# A minibinder against an actinomycete sigma-24 subunit

The target was an ECF-subfamily RNA polymerase sigma-24 subunit from Actinomycetes, possibly one domain of it.

Target sequence: MKVPAFPPDGSGFDAFVRQSAAGLLRLGNILTLDRAAAEDLAQETLIRVGLAWPRLRADGNPVGYAQRTMTNLFLNQRRRRRPVPIGTIPEIAREDTALAAVDSTATVRRILASLPPKQRAVIALRYVADLSDDEIGRLLDCAPATVRSQLSRGLSRLRATLTTEG

Starting design: MKTIEEKIEELNEEEKEDFYKNYGKRLFKKYKKYKNSKDKNSPLTKLKIRIAKIMLEVDIEEAKKLNKFRKKYGKVLEED

The two are predicted to dock like this:
Amino acid sequence: MKVPAFPPDGSGFDAFVRQSAAGLLRLGNILTLDRAAAEDLAQETLIRVGLAWPRLRADGNPVGYAQRTMTNLFLNQRRRRRPVPIGTIPEIAREDTALAAVDSTATVRRILASLPPKQRAVIALRYVADLSDDEIGRLLDCAPATVRSQLSRGLSRLRATLTTEG
Amino acid sequence: MKTIEEKIEELNEEEKEDFYKNYGKRLFKKYKKYKNSKDKNSPLTKLKIRIAKIMLEVDIEEAKKLNKFRKKYGKVLEED
Repeated sequence: MKVPAFPPDGSGFDAFVRQSAAGLLRLGNILTLDRAAAEDLAQETLIRVGLAWPRLRADGNPVGYAQRTMTNLFLNQRRRRRPVPIGTIPEIAREDTALAAVDSTATVRRILASLPPKQRAVIALRYVADLSDDEIGRLLDCAPATVRSQLSRGLSRLRATLTTEG
Repeated sequence: MKTIEEKIEELNEEEKEDFYKNYGKRLFKKYKKYKNSKDKNSPLTKLKIRIAKIMLEVDIEEAKKLNKFRKKYGKVLEED
């Protein structure tokens, strides 16, 4: 049995990696709140896209597949490991995007770090990946109402903390 | 044509600092590990090298963009 074909040169895979890497890194940064972890997550995601490339090229949505893959990798890691949120939260977006770092960024990162992983994933998919409730629901295999509930709870905590501490 | 190592060395001091501090340090280390591994010729390792190289090229360009933005807007970014 042959191993799965790797994407040939000129198949569009390299262009996809180049065009999508920055967006995947931004998504990974919001999910993990750790620049190094975001790079690892983005690389693992792109490896899996490459392994699936012949199928994705023919009749797929490689952007959606990458977003789903990254989010599921993140959620599976958190479910298995349950890492303890410890110590200093690095200043968010300081070097990830030149345009992102304007206001209470450190407070936003702290609140994001405190959210259950699924709530953080819903927020990231909504505001970084610009997905609708329906798209997020299909990605996470849950109803759009569940997406709205998770989003509402996460945003409510963010709003309450910012108004109380601001 | 140029290696990743050569592209990094062409960065100025501020860009190089940004690259190593904020973007590609861990990925560059992994890239070198893959290239020097005993299984570097396996199809999966070749894919890892290919992806890592492209991601590092993106990281280098992002470090250049950040430096250009800082110089254009002065000290505004230093308080981020």

The 80-residue binder engaged the target through helices 2 and 3. Helix 2 made mostly polar contacts with the target's Arg35, Asp40 and Gln43. Helix 3 laid hydrophobic side chains against the target's Phe13, Val17, Leu46 and Ile47, with salt bridges alongside. All structures and binding outcomes here are computed predictions, with no measurements behind them.

Each mutant was built on and compared with the working design, the best up to that point.

## Helix 2 beside the target's Arg35

If N22H were made, binding would probably be untouched. The binder's Asn22 formed a backbone hydrogen bond to the target's Arg35, and histidine did the same, apparently offering nothing new. Asn22 stayed.

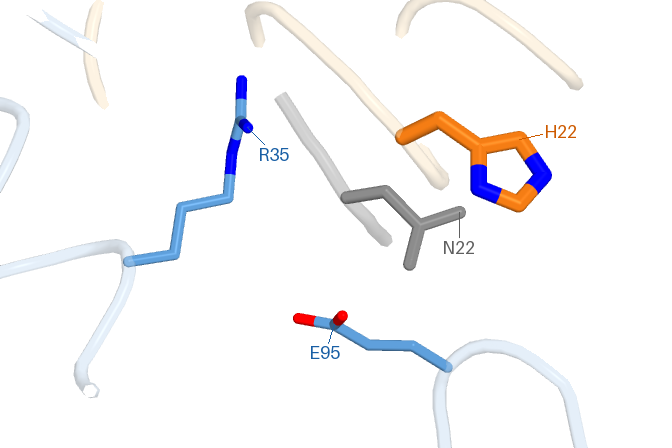
N22H near the target's Arg35 and Glu95, with the old side chain gray, the new one orange and target residues blue. These views use one predicted model apiece and draw its polar contacts as dashes; the text goes by what most predictions agree on, which may be fewer bonds.

The flag on N22G was a possible affinity gain. Glycine gave up the hydrogen bond and only grazed the target's Arg35. However, the binder's Tyr23 now met the target's Leu25 and Glu39, and its Arg26 hydrogen-bonded to the backbone of target Ala36. Binder Met55 lost touch with target Ala42, while binder Asp59 escaped the like charge of target Glu39. Removing the side chain may have let the helices settle more comfortably. This became the working design.

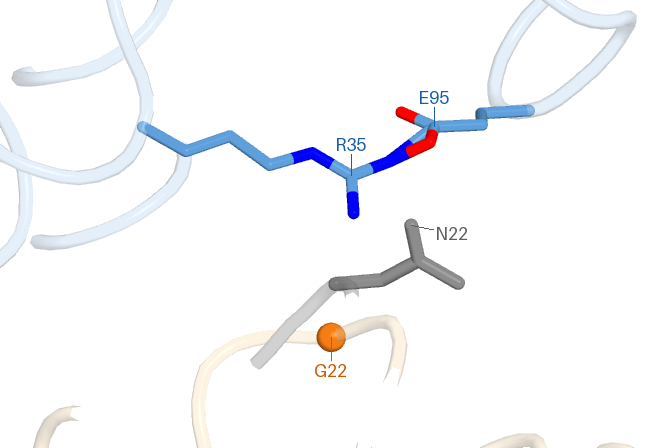
N22G beside the target's Arg35 and Glu95.

## The face of helix 3

The M55K variant was predicted to bind worse. The binder's Met55 had nestled against the target's Leu25, Gln43 and Leu46. Lysine traded that packing for a salt bridge to target Glu39 and a hydrogen bond to Gln43, while binder Arg26 lost its hold on Glu39 and Ala36. New contacts elsewhere evidently did not compensate for the lost hydrophobic fit, and Met55 was kept.

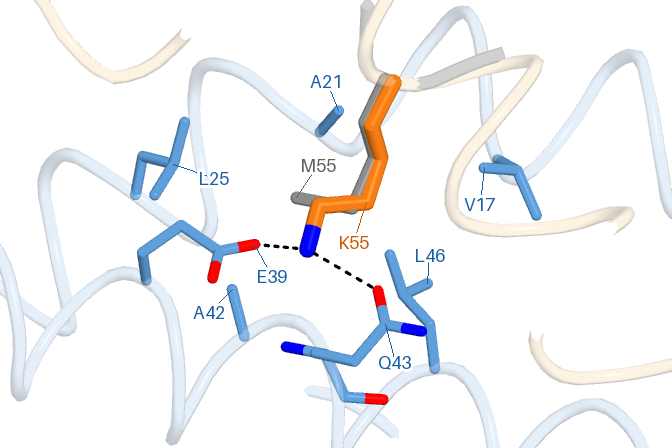
M55K among the target's Leu25, Glu39, Gln43 and Leu46.

The binder was next altered by L44W and V58E, and its predicted grip loosened greatly. Tryptophan reached the target's Ile47 and Leu51, where leucine had only brushed Ile47, and glutamate added a salt bridge to target Arg18. But binder Leu47 left target Leu51, and binder Arg50 exchanged its links to target Pro7 and Asp9 for a hydrogen bond to the Gly10 backbone. The new contacts may have displaced better ones, though this mutant alone could not apportion blame. Neither substitution was kept.

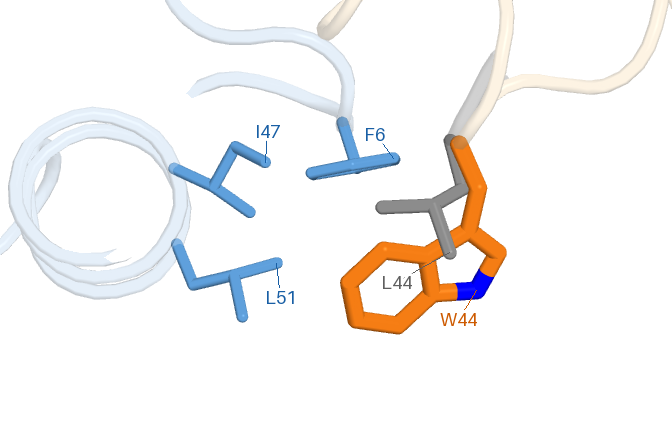
L44W with the target's Phe6, Ile47 and Leu51.

## Helices 2 and 3 along the helical site

With L27M, binding would probably be much the same. In helix 2, the binder's Leu27 touched the target's Glu39 and Gln43 and made a backbone hydrogen bond to Glu39. Methionine retained only the packing against Glu39, suggesting some tolerance here. Leu27 remained.

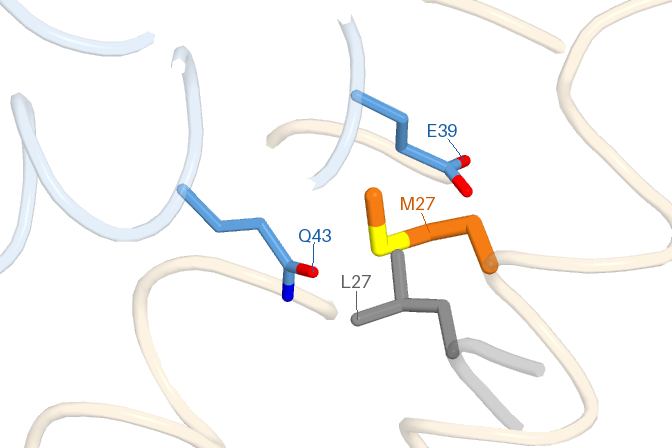
L27M beside the target's Glu39 and Gln43.

L27K with I54P was flagged for a possible large affinity loss. Lysine scarcely reached the target's Glu39, despite their opposite charges. In helix 3, proline kept isoleucine's contacts with target Val17 and Arg18 but lost Asp14, and binder Lys21, Tyr23 and Arg26 also shed contacts. Proline lacks the backbone NH that a helix needs, making it a plausible but unproven culprit. The pair was dropped.

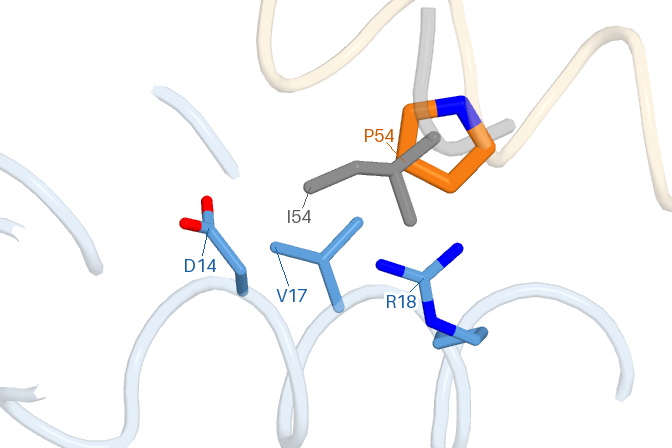
I54P against the target's Asp14, Val17 and Arg18.

The I51E variant was predicted to bind far worse. In the middle of helix 3, the binder's Ile51 rested against the target's Phe13, Leu46 and Ile47. Glutamate touched Gln43 and Leu46 instead, and formed no salt bridge. Burying an unpaired charge in this greasy patch was probably costly, so Ile51 stayed.

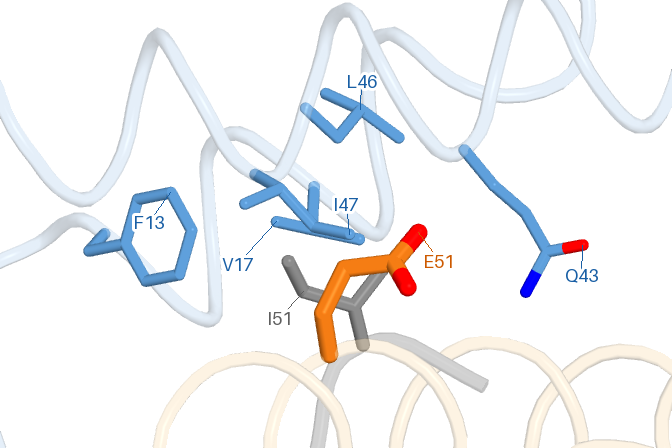
I51E among the target's Phe13, Val17, Gln43, Leu46 and Ile47.

## Helix 3 at the target's N-terminal loop and Arg18

P43I and R50K together loosened the modelled grip greatly. At the start of helix 3, the binder's Pro43 had leaned on the target's Phe6, whereas isoleucine found no lasting partner. Binder Arg50 had hydrogen-bonded to the backbone of target Pro7 and formed salt bridges with Asp9 and Asp14. Lysine kept Asp14 and touched Phe13 but let go of the loop. Either substitution could have weakened this end of the interface, and neither was retained.

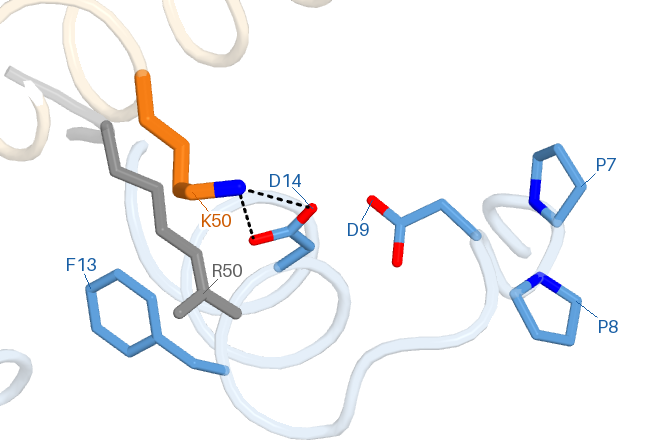
R50K near the target's Pro7, Asp9, Phe13 and Asp14.

If R50K were combined with I54V, binding would probably be severely compromised. Lysine again missed the target's Pro7 and Asp9, and the smaller valine lost isoleucine's contact with target Asp14. The repeated pattern suggested that arginine's broad guanidinium group mattered beyond its charge, although R50K was never tested alone. The working design stood.

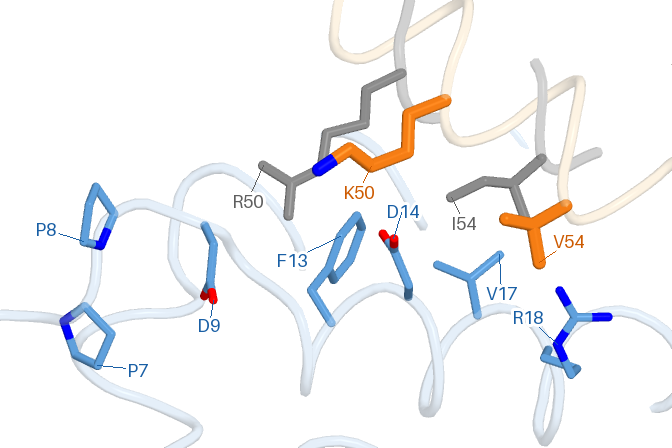
R50K and I54V facing the target's Pro7, Asp9, Phe13, Asp14, Val17 and Arg18.

V58E by itself was flagged for a possible affinity loss. Like the binder's Val58, glutamate lay against the target's Arg18, and it added a salt bridge. Yet binder Arg50 again lost target Pro7 and Asp9, so an exposed ion pair may have come at the price of a better anchor. The earlier, larger drop suggested that L44W had added harm of its own. Val58 stayed.

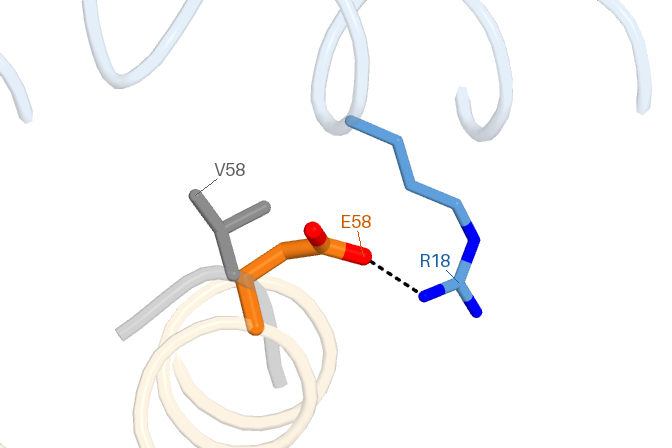
V58E next to the target's Arg18.

## The inward-facing side chains of helix 3

The M55Y variant was expected to bind far worse. Tyrosine preserved methionine's contacts with the target's Leu25 and Leu46, lost Gln43, and both touched Ala21 and hydrogen-bonded to its backbone. Those contacts alone did not explain the drop. Taken with M55K, it suggested a site suited to a flexible, nonpolar side chain, and Met55 remained.

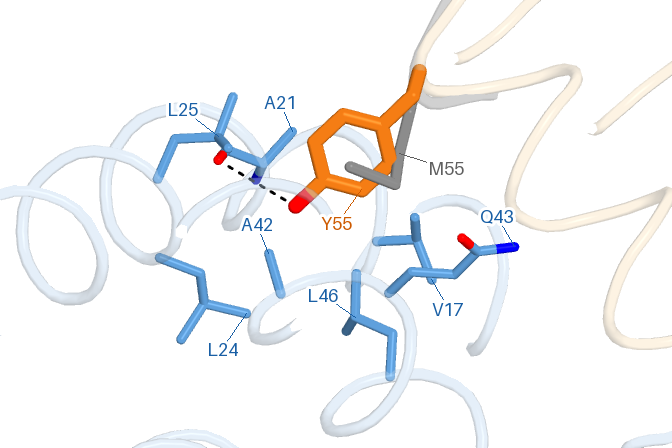
M55Y among the target's Ala21, Leu25, Gln43 and Leu46.

The binder was then altered by L47I and K48W, which sharply loosened its predicted grip. Its Leu47 had reached the target's Phe13, Ile47, Gly50 and Leu51, but isoleucine, which branches nearer the backbone, met only Phe6. Tryptophan swapped lysine's contact with target Ile47 for packing and a backbone hydrogen bond with Gln43, and binder Arg26 lost its packing against target Glu39. Poorer hydrophobic fit was a likely cause, but the substitutions were not separated. Both were discarded.

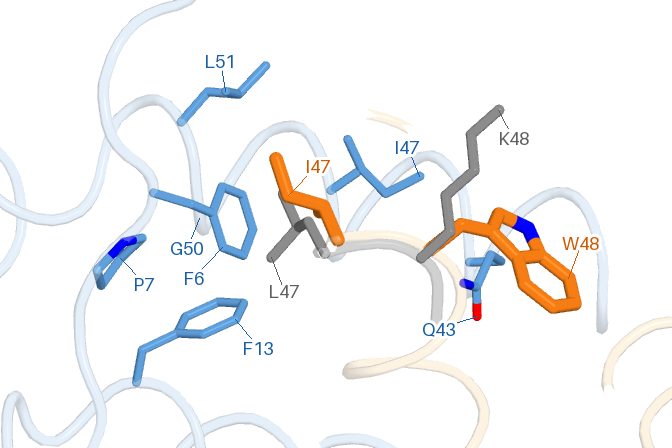
L47I and K48W near the target's Phe6, Phe13, Gln43, Ile47, Gly50 and Leu51.

Were R50Y made, binding would probably be badly compromised. The mutant could not be placed reliably on the target, so its contacts were uncertain. Tyrosine cannot reproduce arginine's salt bridges to the target's Asp9 and Asp14, which plausibly accounted for the result. Arg50 was kept.

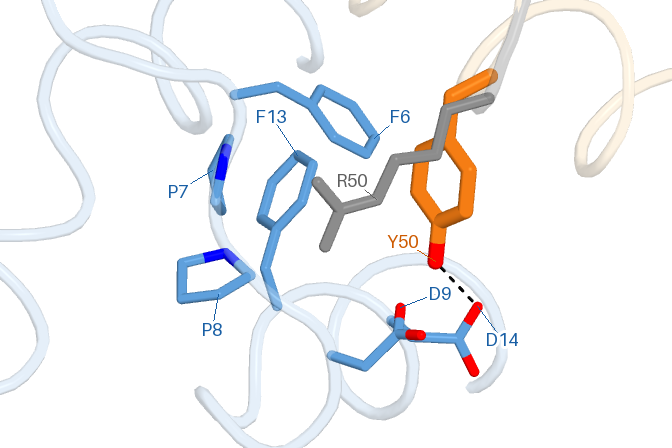
R50Y beside the target's Phe6, Pro7, Asp9, Phe13 and Asp14.

## A binder loop and the rest of helix 3

S37A was flagged as probably neutral for affinity. This binder position lay in the loop between helices 2 and 3, where neither serine nor alanine made stable contact with the target. Ser37 stayed.

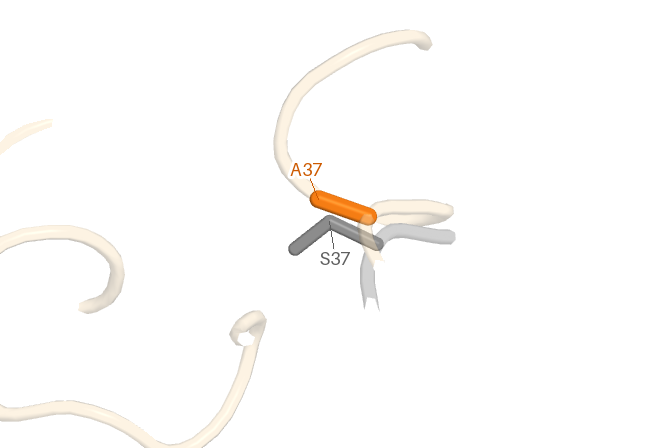
S37A, with no target residue near enough to be drawn.

The variant with D59I and V76S was predicted to bind better. The binder's Asp59 had hardly reached the target's Leu25, whereas isoleucine packed against it, although binder Tyr23 lost target Glu39. Further along helix 3, neither Val76 nor its serine replacement engaged the target. A nonpolar partner for Leu25 was the likelier explanation, but D59I was not tested alone. Both substitutions were carried forward.

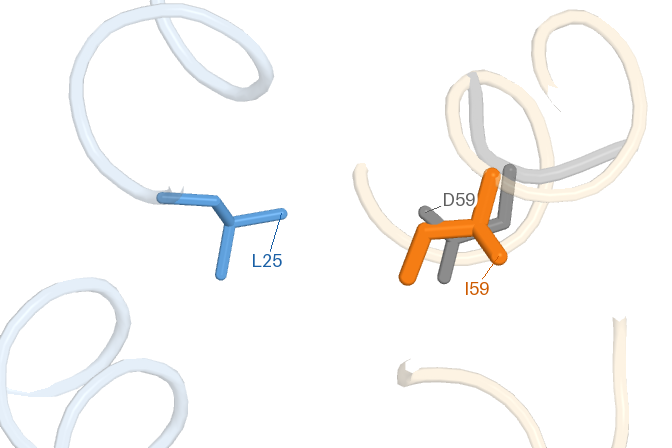
D59I beside the target's Leu25.

## The whole interface

The best design carried N22G, D59I and V76S. It was predicted to bind far better than the starting design, and its interface was modelled with confidence.

Final design: MKTIEEKIEELNEEEKEDFYKGYGKRLFKKYKKYKNSKDKNSPLTKLKIRIAKIMLEVIIEEAKKLNKFRKKYGKSLEED

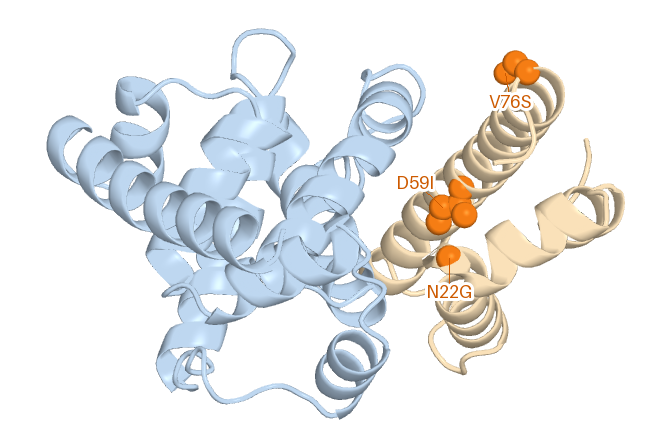
The final complex, with the target pale blue, the binder pale orange and the side chains that differ from the start as orange spheres.

The predictions favored a well-fitted nonpolar face on binder helix 3. Leu47 and Ile51 covered the patch around the target's Phe13 and Ile47, Ile54 and Val58 lay against target Arg18, and flexible Met55, joined by Ile59, met target Leu25. They also favored arginine at binder position 50, linking the target's Pro7, Asp9 and Asp14. On helix 2, glycine was preferred at 22, leucine or methionine served at 27, and the unvaried Arg26 and Lys30 paired with the acidic stretch at target Glu39 and Asp40.

The predictions disfavored charged side chains at binder positions 51, 55 and 58, and tyrosine at 50 or 55. On less direct evidence, they also argued against tryptophan at 44 or 48, proline at 54, and any substitution that pulled position 50 away from the target's loop.